# Design review: a nanobody against CedA

The target is the cell division activator CedA from Escherichia coli.

Target sequence: MKKPLRQQNRQIISYVPRTEPAPPEHAIKMDSFRDVWMLRGKYVAFVLMGESFLRSPAFTVPESAQRWANQIRQEGEVTE

Starting nanobody, numbered sequentially rather than by an antibody scheme: QVQLVESGGGLVQPGGSLRLSCAASGFTFDKRFMNWVRQPPGKGLEWVSGIMSSGGSPTYADSVEGRFTIIRDNDKKMVYLQMTSLKTEDTAVYYCARYRISGGNLLFAHEGQGTQVTVSS

Predicted structure:
Amino acid sequence: MKKPLRQQNRQIISYVPRTEPAPPEHAIKMDSFRDVWMLRGKYVAFVLMGESFLRSPAFTVPESAQRWANQIRQEGEVTE
Amino acid sequence: QVQLVESGGGLVQPGGSLRLSCAASGFTFDKRFMNWVRQPPGKGLEWVSGIMSSGGSPTYADSVEGRFTIIRDNDKKMVYLQMTSLKTEDTAVYYCARYRISGGNLLFAHEGQGTQVTVSS
């Protein structure tokens, strides 16, 4: 019944950032970017995944937020 | 079987430098963007940096931008994190990770034990 906690090749450990039903109404869409909004003076990407948006960390420059979103869209592995 | 083996951590003073290494095997490494994540003492995982499969367009958390550099070597299946100007708040266990999206959530899949970085006077 018990599993070893410390064996070669630990199991997948997940970091689950917050999901949102939609970008907040007060967020300002950055028209030059596909996935970027300005929120409280920082830039955040929202990428639609199913019924909810996956929210990026906040970045000081919008290019960083869009690059984060690109990695998700292009090379993120979907398992469901 | 996927393996990610981190190394290169240690004890350094503030302002110091370290280079972390990650050896990958068991998956198509050259088709996956790779990430560094870290877990500070008593806290959850925090994303640090990512790099696309081609080695282009690296991204960094604001807290490390300008101080850390992510590099990959697809021939050797290695990812590196060059850290400079280290601060006490950089103290954490560092993991390299692939990530996945499941059920609308971003999951960082790290299979290694990580490598400890301690920045202390």
């Amino acid at each position: 019944m018990k599993k070893p906690l410390r064996q070669q090749n630990r199991q997948i450990i997940s970091y689950v950032p917050r999901t949102e039903p939609a970008p907040p109404e007060h967020a300002i869409k950055m028209d030059s970017f596909r996935d970027v909004w300005m929120l409280r003076g920082k830039y955040v990407a929202f990428v639609l995944m199913g019924e909810s948006f996956l929210r990026s960390p906040a970045f000081t420059v919008p290019e960083s937020a869009q690059r984060w979103a690109n990695q998700i869209r292009q090379e993120g592995e979907v398992t469901e | 079987q996927v393996q990610l083996v981190e190394s290169g951590g240690g004890l350094v003073q503030p302002g110091g430098s370290l280079r972390l290494s990650c050896a990958a095997s068991g998956f198509t490494f050259d088709k996956r963007f790779m990430n560094w994540v870290r877990q500070p003492p008593g806290k959850g995982l925090e994303w640090v940096s990512g790099i696309m499969s081609s080695g282009g367009s690296p991204t960094y958390a604001d807290s490390v931008e300008g101080r850390f550099t992510i590099i990959r070597d697809n021939d050797k299946k290695m990812v590196y994190l060059q850290m400079t100007s280290l601060k006490t708040e950089d103290t954490a266990v560092y993991y390299c990770a692939r990530y996945r999206i499941s059920g609308g959530n971003l999951l960082f899949a790290h299979e290694g034990q990580g490598t400890q970085v301690t920045v202390s006077s």

All structures and outcomes here are computed predictions, and none has been tested by experiment.

## Round 1

M52S + R98K leaves the nanobody about as likely to bind, by the model. The changes shorten a methionine to a polar serine and exchange one positive side chain for another. Neither design is placed reliably on CedA, so there are no contacts to compare, and the starting design remains the running best.

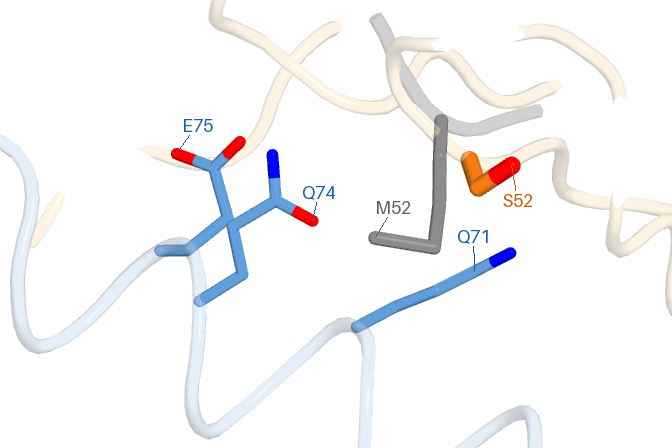
M52S beside target Gln71, Gln74 and Glu75, with the old side chain gray, the new one orange and target residues blue. In every panel, a dashed line is a polar contact in that particular model; the discussion ignores those that don't recur across predictions.

## Round 2

F33V + S54D is predicted to stabilize the complex, and both changes are carried forward. The binder now takes a defined position. Its Val33 rests against target Gln71 and makes a backbone hydrogen bond to target Glu75, while its Asp54 forms a salt bridge with target Arg67. A compact hydrophobic group and a complementary charge plausibly suit this helical surface, but their contributions cannot be separated.

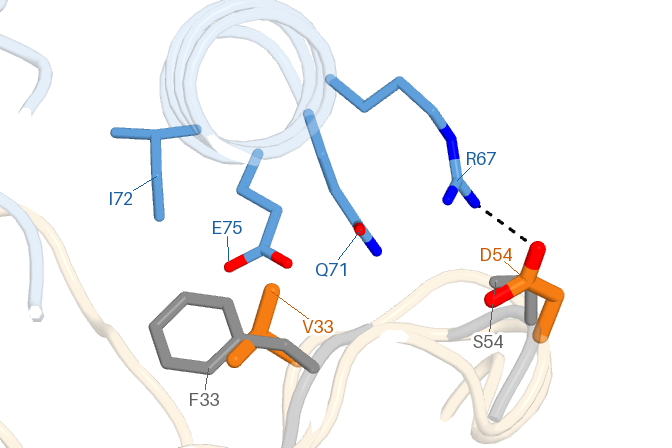
F33V + S54D with target Arg67, Gln71, Ile72 and Glu75, the old binder overlaid on the new pose.

## Round 3

M52E + G104L makes binding less likely, by the model, and is dropped. In the running best, binder Met52 lies against target Ser64, Arg67 and Trp68, and binder Gly104 grazes target Met49 and Gly50. The variant has no dependable placement. Burying a charge where methionine packs may be costly, as may replacing a flexible glycine with leucine.

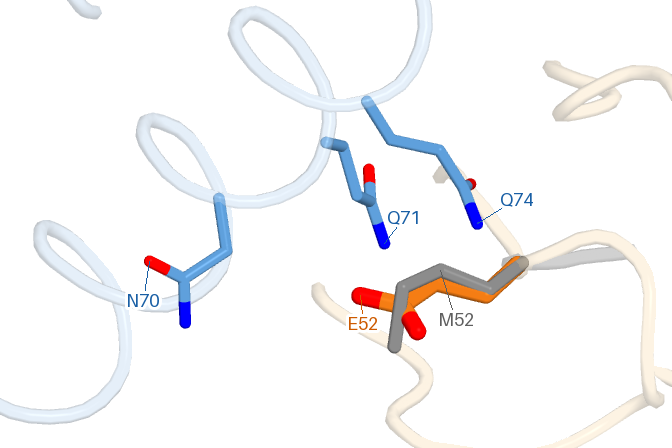
M52E near target Asn70, Gln71 and Gln74, the old binder overlaid on the new pose.

## Round 4

V33Y + T59M is predicted to leave stability about unchanged, so the running best stands. Binder Tyr33 keeps valine's contacts and adds packing against target Glu75. Binder residue 59 stays on target Pro57 but trades target Phe59 for Arg18. As the pose shifts, binder Arg32 gains a salt bridge to target Glu75, and binder Asp54 loses its own to target Arg67. Gains and losses may cancel.

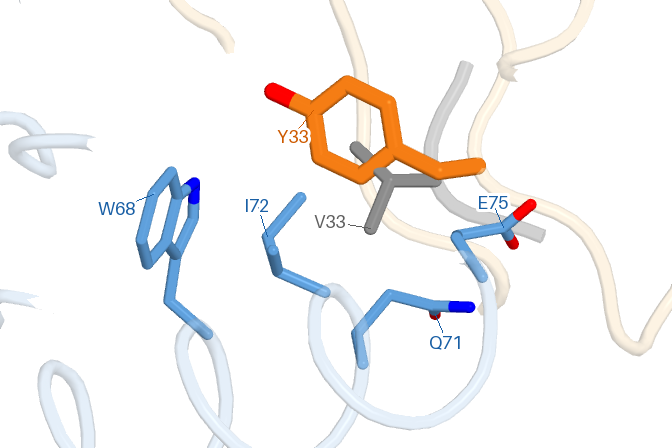
V33Y with target Trp68, Gln71, Ile72 and Glu75.

## Round 5

M52I + L107H is predicted to destabilize the complex and is not kept. Beforehand, binder Met52 touches target Ser64, Arg67 and Trp68, and binder Leu107 touches target Ser14 and Val16. Afterward, no reliable pose emerges. Branched isoleucine may fit the helix less well than flexible methionine, or polar histidine may be a poor substitute for leucine.

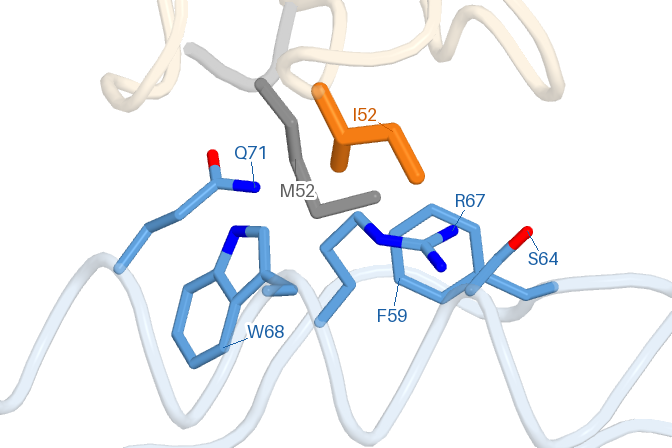
M52I with target Phe59, Ser64, Arg67, Trp68 and Gln71.

## Round 6

With K31E + D54S, the design is slightly more likely to bind, by the model, and becomes the running best. Binder residue 31 only brushes the target, at Glu75 before and also at Val78 now. Restoring binder Ser54 removes the salt bridge to target Arg67, so that bridge appears dispensable.

The pose shifts: binder Arg32 forms a salt bridge with target Glu75, binder Val33 reaches target Gln74, and binder Trp47 meets target Phe59. Binder Met52 moves along the helix to target Gln71 and Gln74. The small gain may come from this rearrangement.

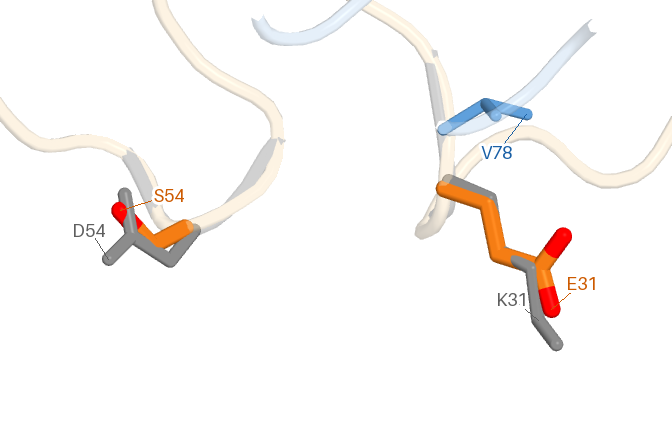
K31E + D54S with target Val78, the old binder overlaid on the new pose.

## Round 7

M52N + L107H lowers the modelled likelihood of binding and is set aside. Binder Asn52 only skims target Gln71 and Gln74, where methionine packs, and neighboring Ser53 loses its backbone hydrogen bond to target Gln74. Binder Glu31 also comes near the like-charged target Glu80. A looser hold on the helix could explain the result. Binder His107 still touches target Val16, but it may share responsibility, since it also appears in round 5.

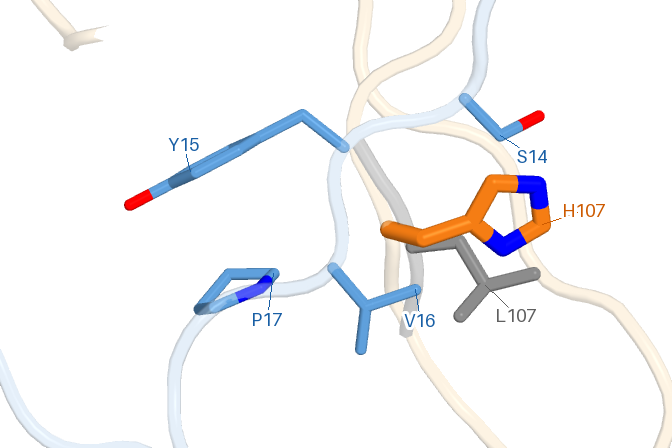
L107H with target Ser14, Tyr15, Val16 and Pro17.

## Round 8

V33F + L106V is predicted to destabilize the complex, and the running best stays. Binder Phe33 gains target Trp68 and Ile72 but leaves Gln74. The shorter binder Val106 keeps target Met49 and Leu54 while exchanging Ile72 for Pro17. In the shifted pose, binder Arg32 loses its salt bridge, and binder Trp47 separates from target Phe59 and Trp68. The ring may disturb neighboring packing, although the tolerated tyrosine of round 4 argues against bulk alone as the cause.

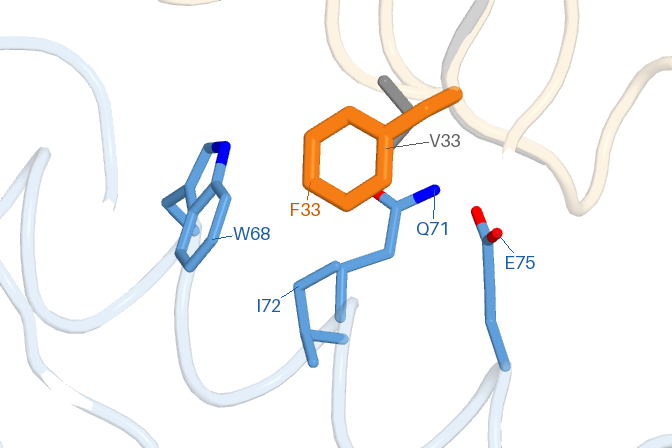
V33F with target Trp68, Gln71, Ile72 and Glu75, the old binder overlaid on the new pose.

## Round 9

G56S + F108L makes the nanobody more likely to bind, by the model, and both changes join the running best. Binder residue 56 has no lasting target contact in either form. Binder Leu108, like the phenylalanine before it, lies against target Tyr15 and pairs with its backbone. New packing appears between binder Leu45 and target Ile13, and between binder Trp47 and target Tyr15. The smaller leucine may let this strand settle closer, though neither change is tested alone.

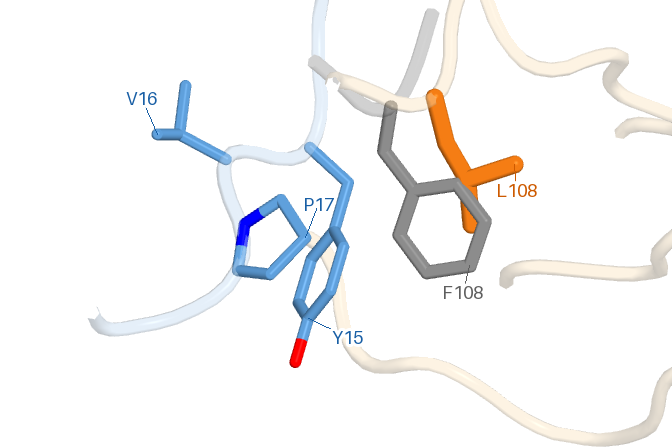
F108L with target Tyr15, Val16 and Pro17.

## Round 10

R32L + T59Q is predicted to destabilize the complex greatly and is discarded. In the running best, binder Arg32 pairs with the charge of target Glu75 and touches target Val78. Binder Thr59 hydrogen-bonds to the backbone of target Ser64 and lies against target Trp68. Leucine cannot form a salt bridge, and glutamine may be too long to reproduce threonine's bond. Either could explain why the variant has no settled pose.

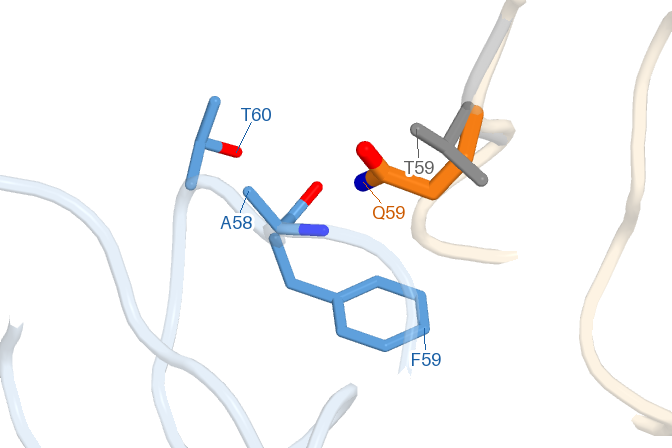
T59Q with target Ala58, Phe59 and Thr60, the old binder overlaid on the new pose.

## Round 11

After S53A + L107E, the design is less likely to bind, by the model, so neither change is retained. Binder Ala53 keeps the backbone hydrogen bond to target Gln74 but lacks the hydroxyl for the side-chain bond. Binder Glu107 still lies on target Ser14 and Val16 and adds a hydrogen bond to that serine. The missing hydroxyl, or the cost of placing a charge beside valine, may outweigh the contacts gained here and elsewhere.

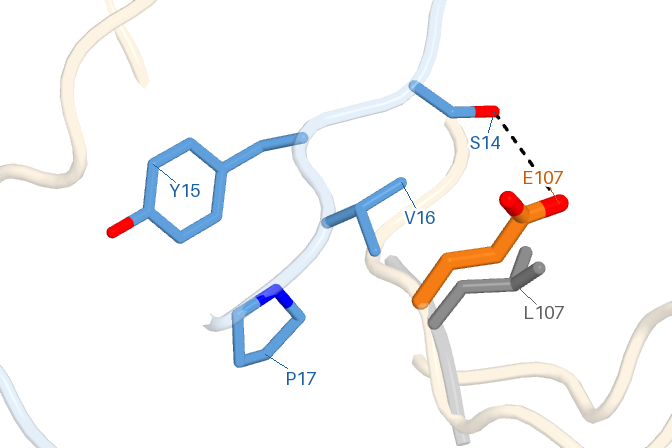
L107E with target Ser14, Tyr15, Val16 and Pro17.

## Round 12

V33L + L106D makes binding far less likely, by the model, and is rejected. Binder Leu33 keeps valine's contacts except with target Gln74. Binder Asp106 leaves the hydrophobic target residues Leu54 and Ile72 and only grazes target Pro4, Gln7 and Val16. The pose shifts, breaking backbone hydrogen bonds from binder Gly50 and Ser53 to target Gln71 and Gln74. A carboxylate probably suits this oily patch poorly, though Leu33 may contribute.

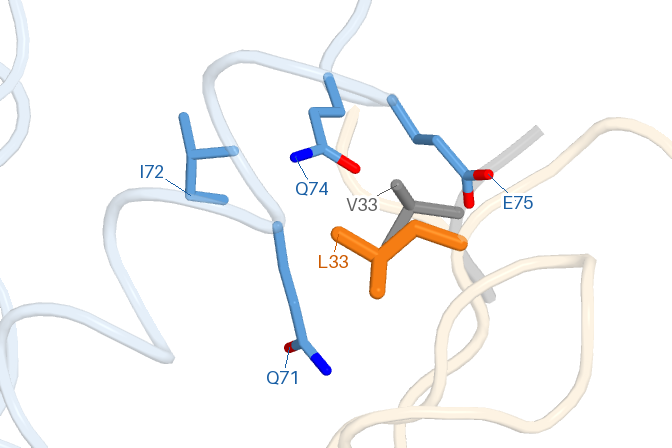
V33L with target Gln71, Ile72, Gln74 and Glu75.

## Round 13

V33D + M52L is predicted to destabilize the complex severely, leaving the running best in place. Binder Val33 and Met52 both cover target Gln71 and Gln74, and with both replaced the binder cannot be placed with confidence. Aspartate could be repelled by target Glu75, while leucine may not follow the helix as methionine does.

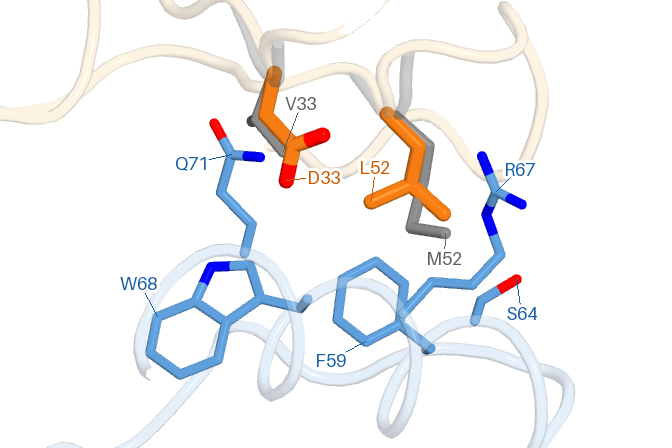
V33D + M52L with target Phe59, Ser64, Arg67, Trp68 and Gln71, the old binder overlaid on the new pose.

## Round 14

S57G + N105G is predicted to stabilize the complex and gives the new running best. Binder Gly57 preserves serine's backbone hydrogen bond to target Gln71, and binder residue 105 has no persistent contact before or after. Binder Pro58 gains a backbone hydrogen bond to target Arg67, and binder His110 now rests on target Ile12. Glycine's conformational freedom at either site may help nearby residues seat themselves.

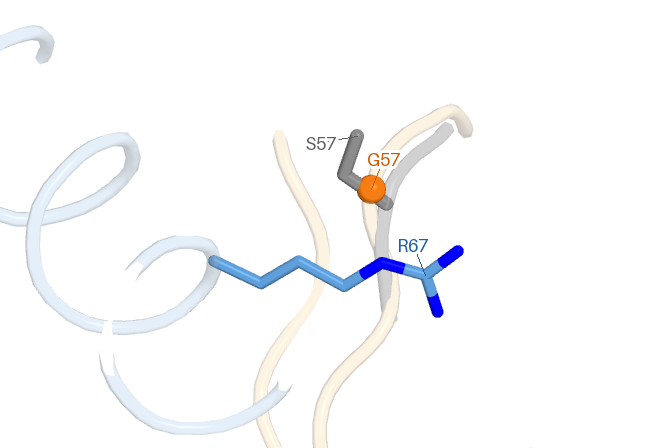
S57G with target Arg67.

## Round 15

With V33Q + R100N, binding is far less likely, by the model, and the pair is dropped. No trustworthy pose remains. Glutamine puts a longer, polar side chain where binder Val33 fits against target Gln71, Gln74 and Glu75. Binder Arg100 has no steady target contact in the running best, so the contacts cannot explain any part its loss plays.

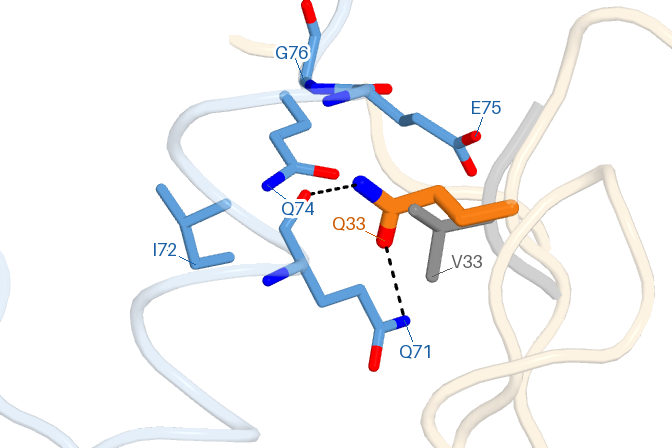
V33Q with target Gln71, Ile72, Gln74, Glu75 and Gly76.

## Round 16

G57Q + A109Y has little effect on predicted stability and is not carried forward. Binder Gln57 retains the backbone bond to target Gln71, lies against target Arg67 and Asn70, and hydrogen-bonds to the latter. Binder Tyr109 covers target Ile12, which alanine hardly reaches. However, binder His110 loses its packing there, and binder Thr59 loses its bond to target Ser64. The larger side chains appear to trade contacts without a net benefit.

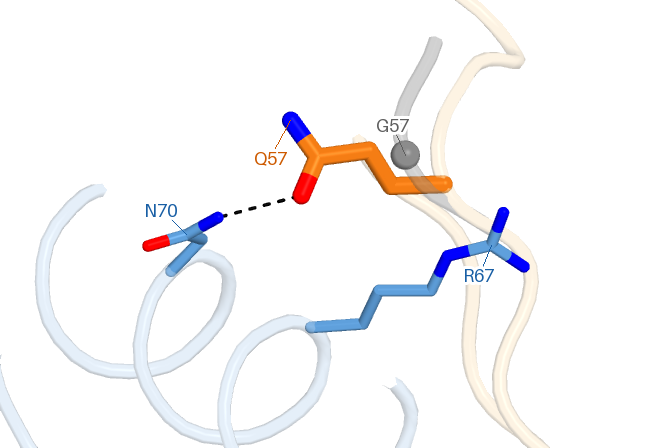
G57Q with target Arg67 and Asn70.

## The overall best

The best design comes from round 14: QVQLVESGGGLVQPGGSLRLSCAASGFTFDERVMNWVRQPPGKGLEWVSGIMSSGSGPTYADSVEGRFTIIRDNDKKMVYLQMTSLKTEDTAVYYCARYRISGGGLLLAHEGQGTQVTVSS

It carries K31E + F33V + G56S + S57G + N105G + F108L. By the model, it is far more likely to bind than the start, although its interface is predicted with only moderate confidence.

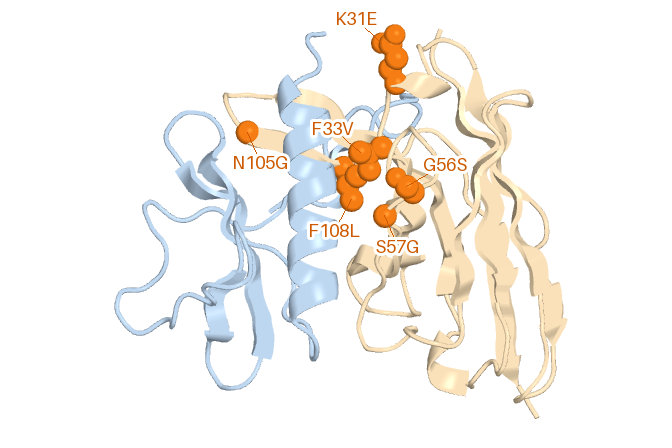
The final complex, with the target pale blue, the binder pale orange and side chains that differ from the start as orange spheres.

## What CedA wants from a binder

Along the target's helix, the predictions favor binder Val33 and Met52 against target Gln71 and Gln74, with small hydroxyl side chains at binder positions 53 and 59 for hydrogen bonding. They also favor a positive binder Arg32 near the acidic end of CedA, where its partner is Glu75 in earlier designs and Glu80 in the final one.

The favored hydrophobic contacts place binder Leu106 on target Met49, Leu54 and Ile72, and binder Leu107 and Leu108 along target Ile13 to Val16. Binder Trp47 meets target Tyr15, Phe59 and Trp68, binder His110 pairs with the backbone of target Ile12, and binder Asp62 forms a salt bridge with target Lys42, though these three binder positions are never varied. Glycines at binder positions 57 and 105 are favored together.

The predictions disfavor acidic side chains at binder positions 33, 106 and 107, glutamine at 33, histidine at 107, and replacing Met52 or Arg32 once a pose is established. Each warning rests on paired changes, so the share of any single residue remains an inference.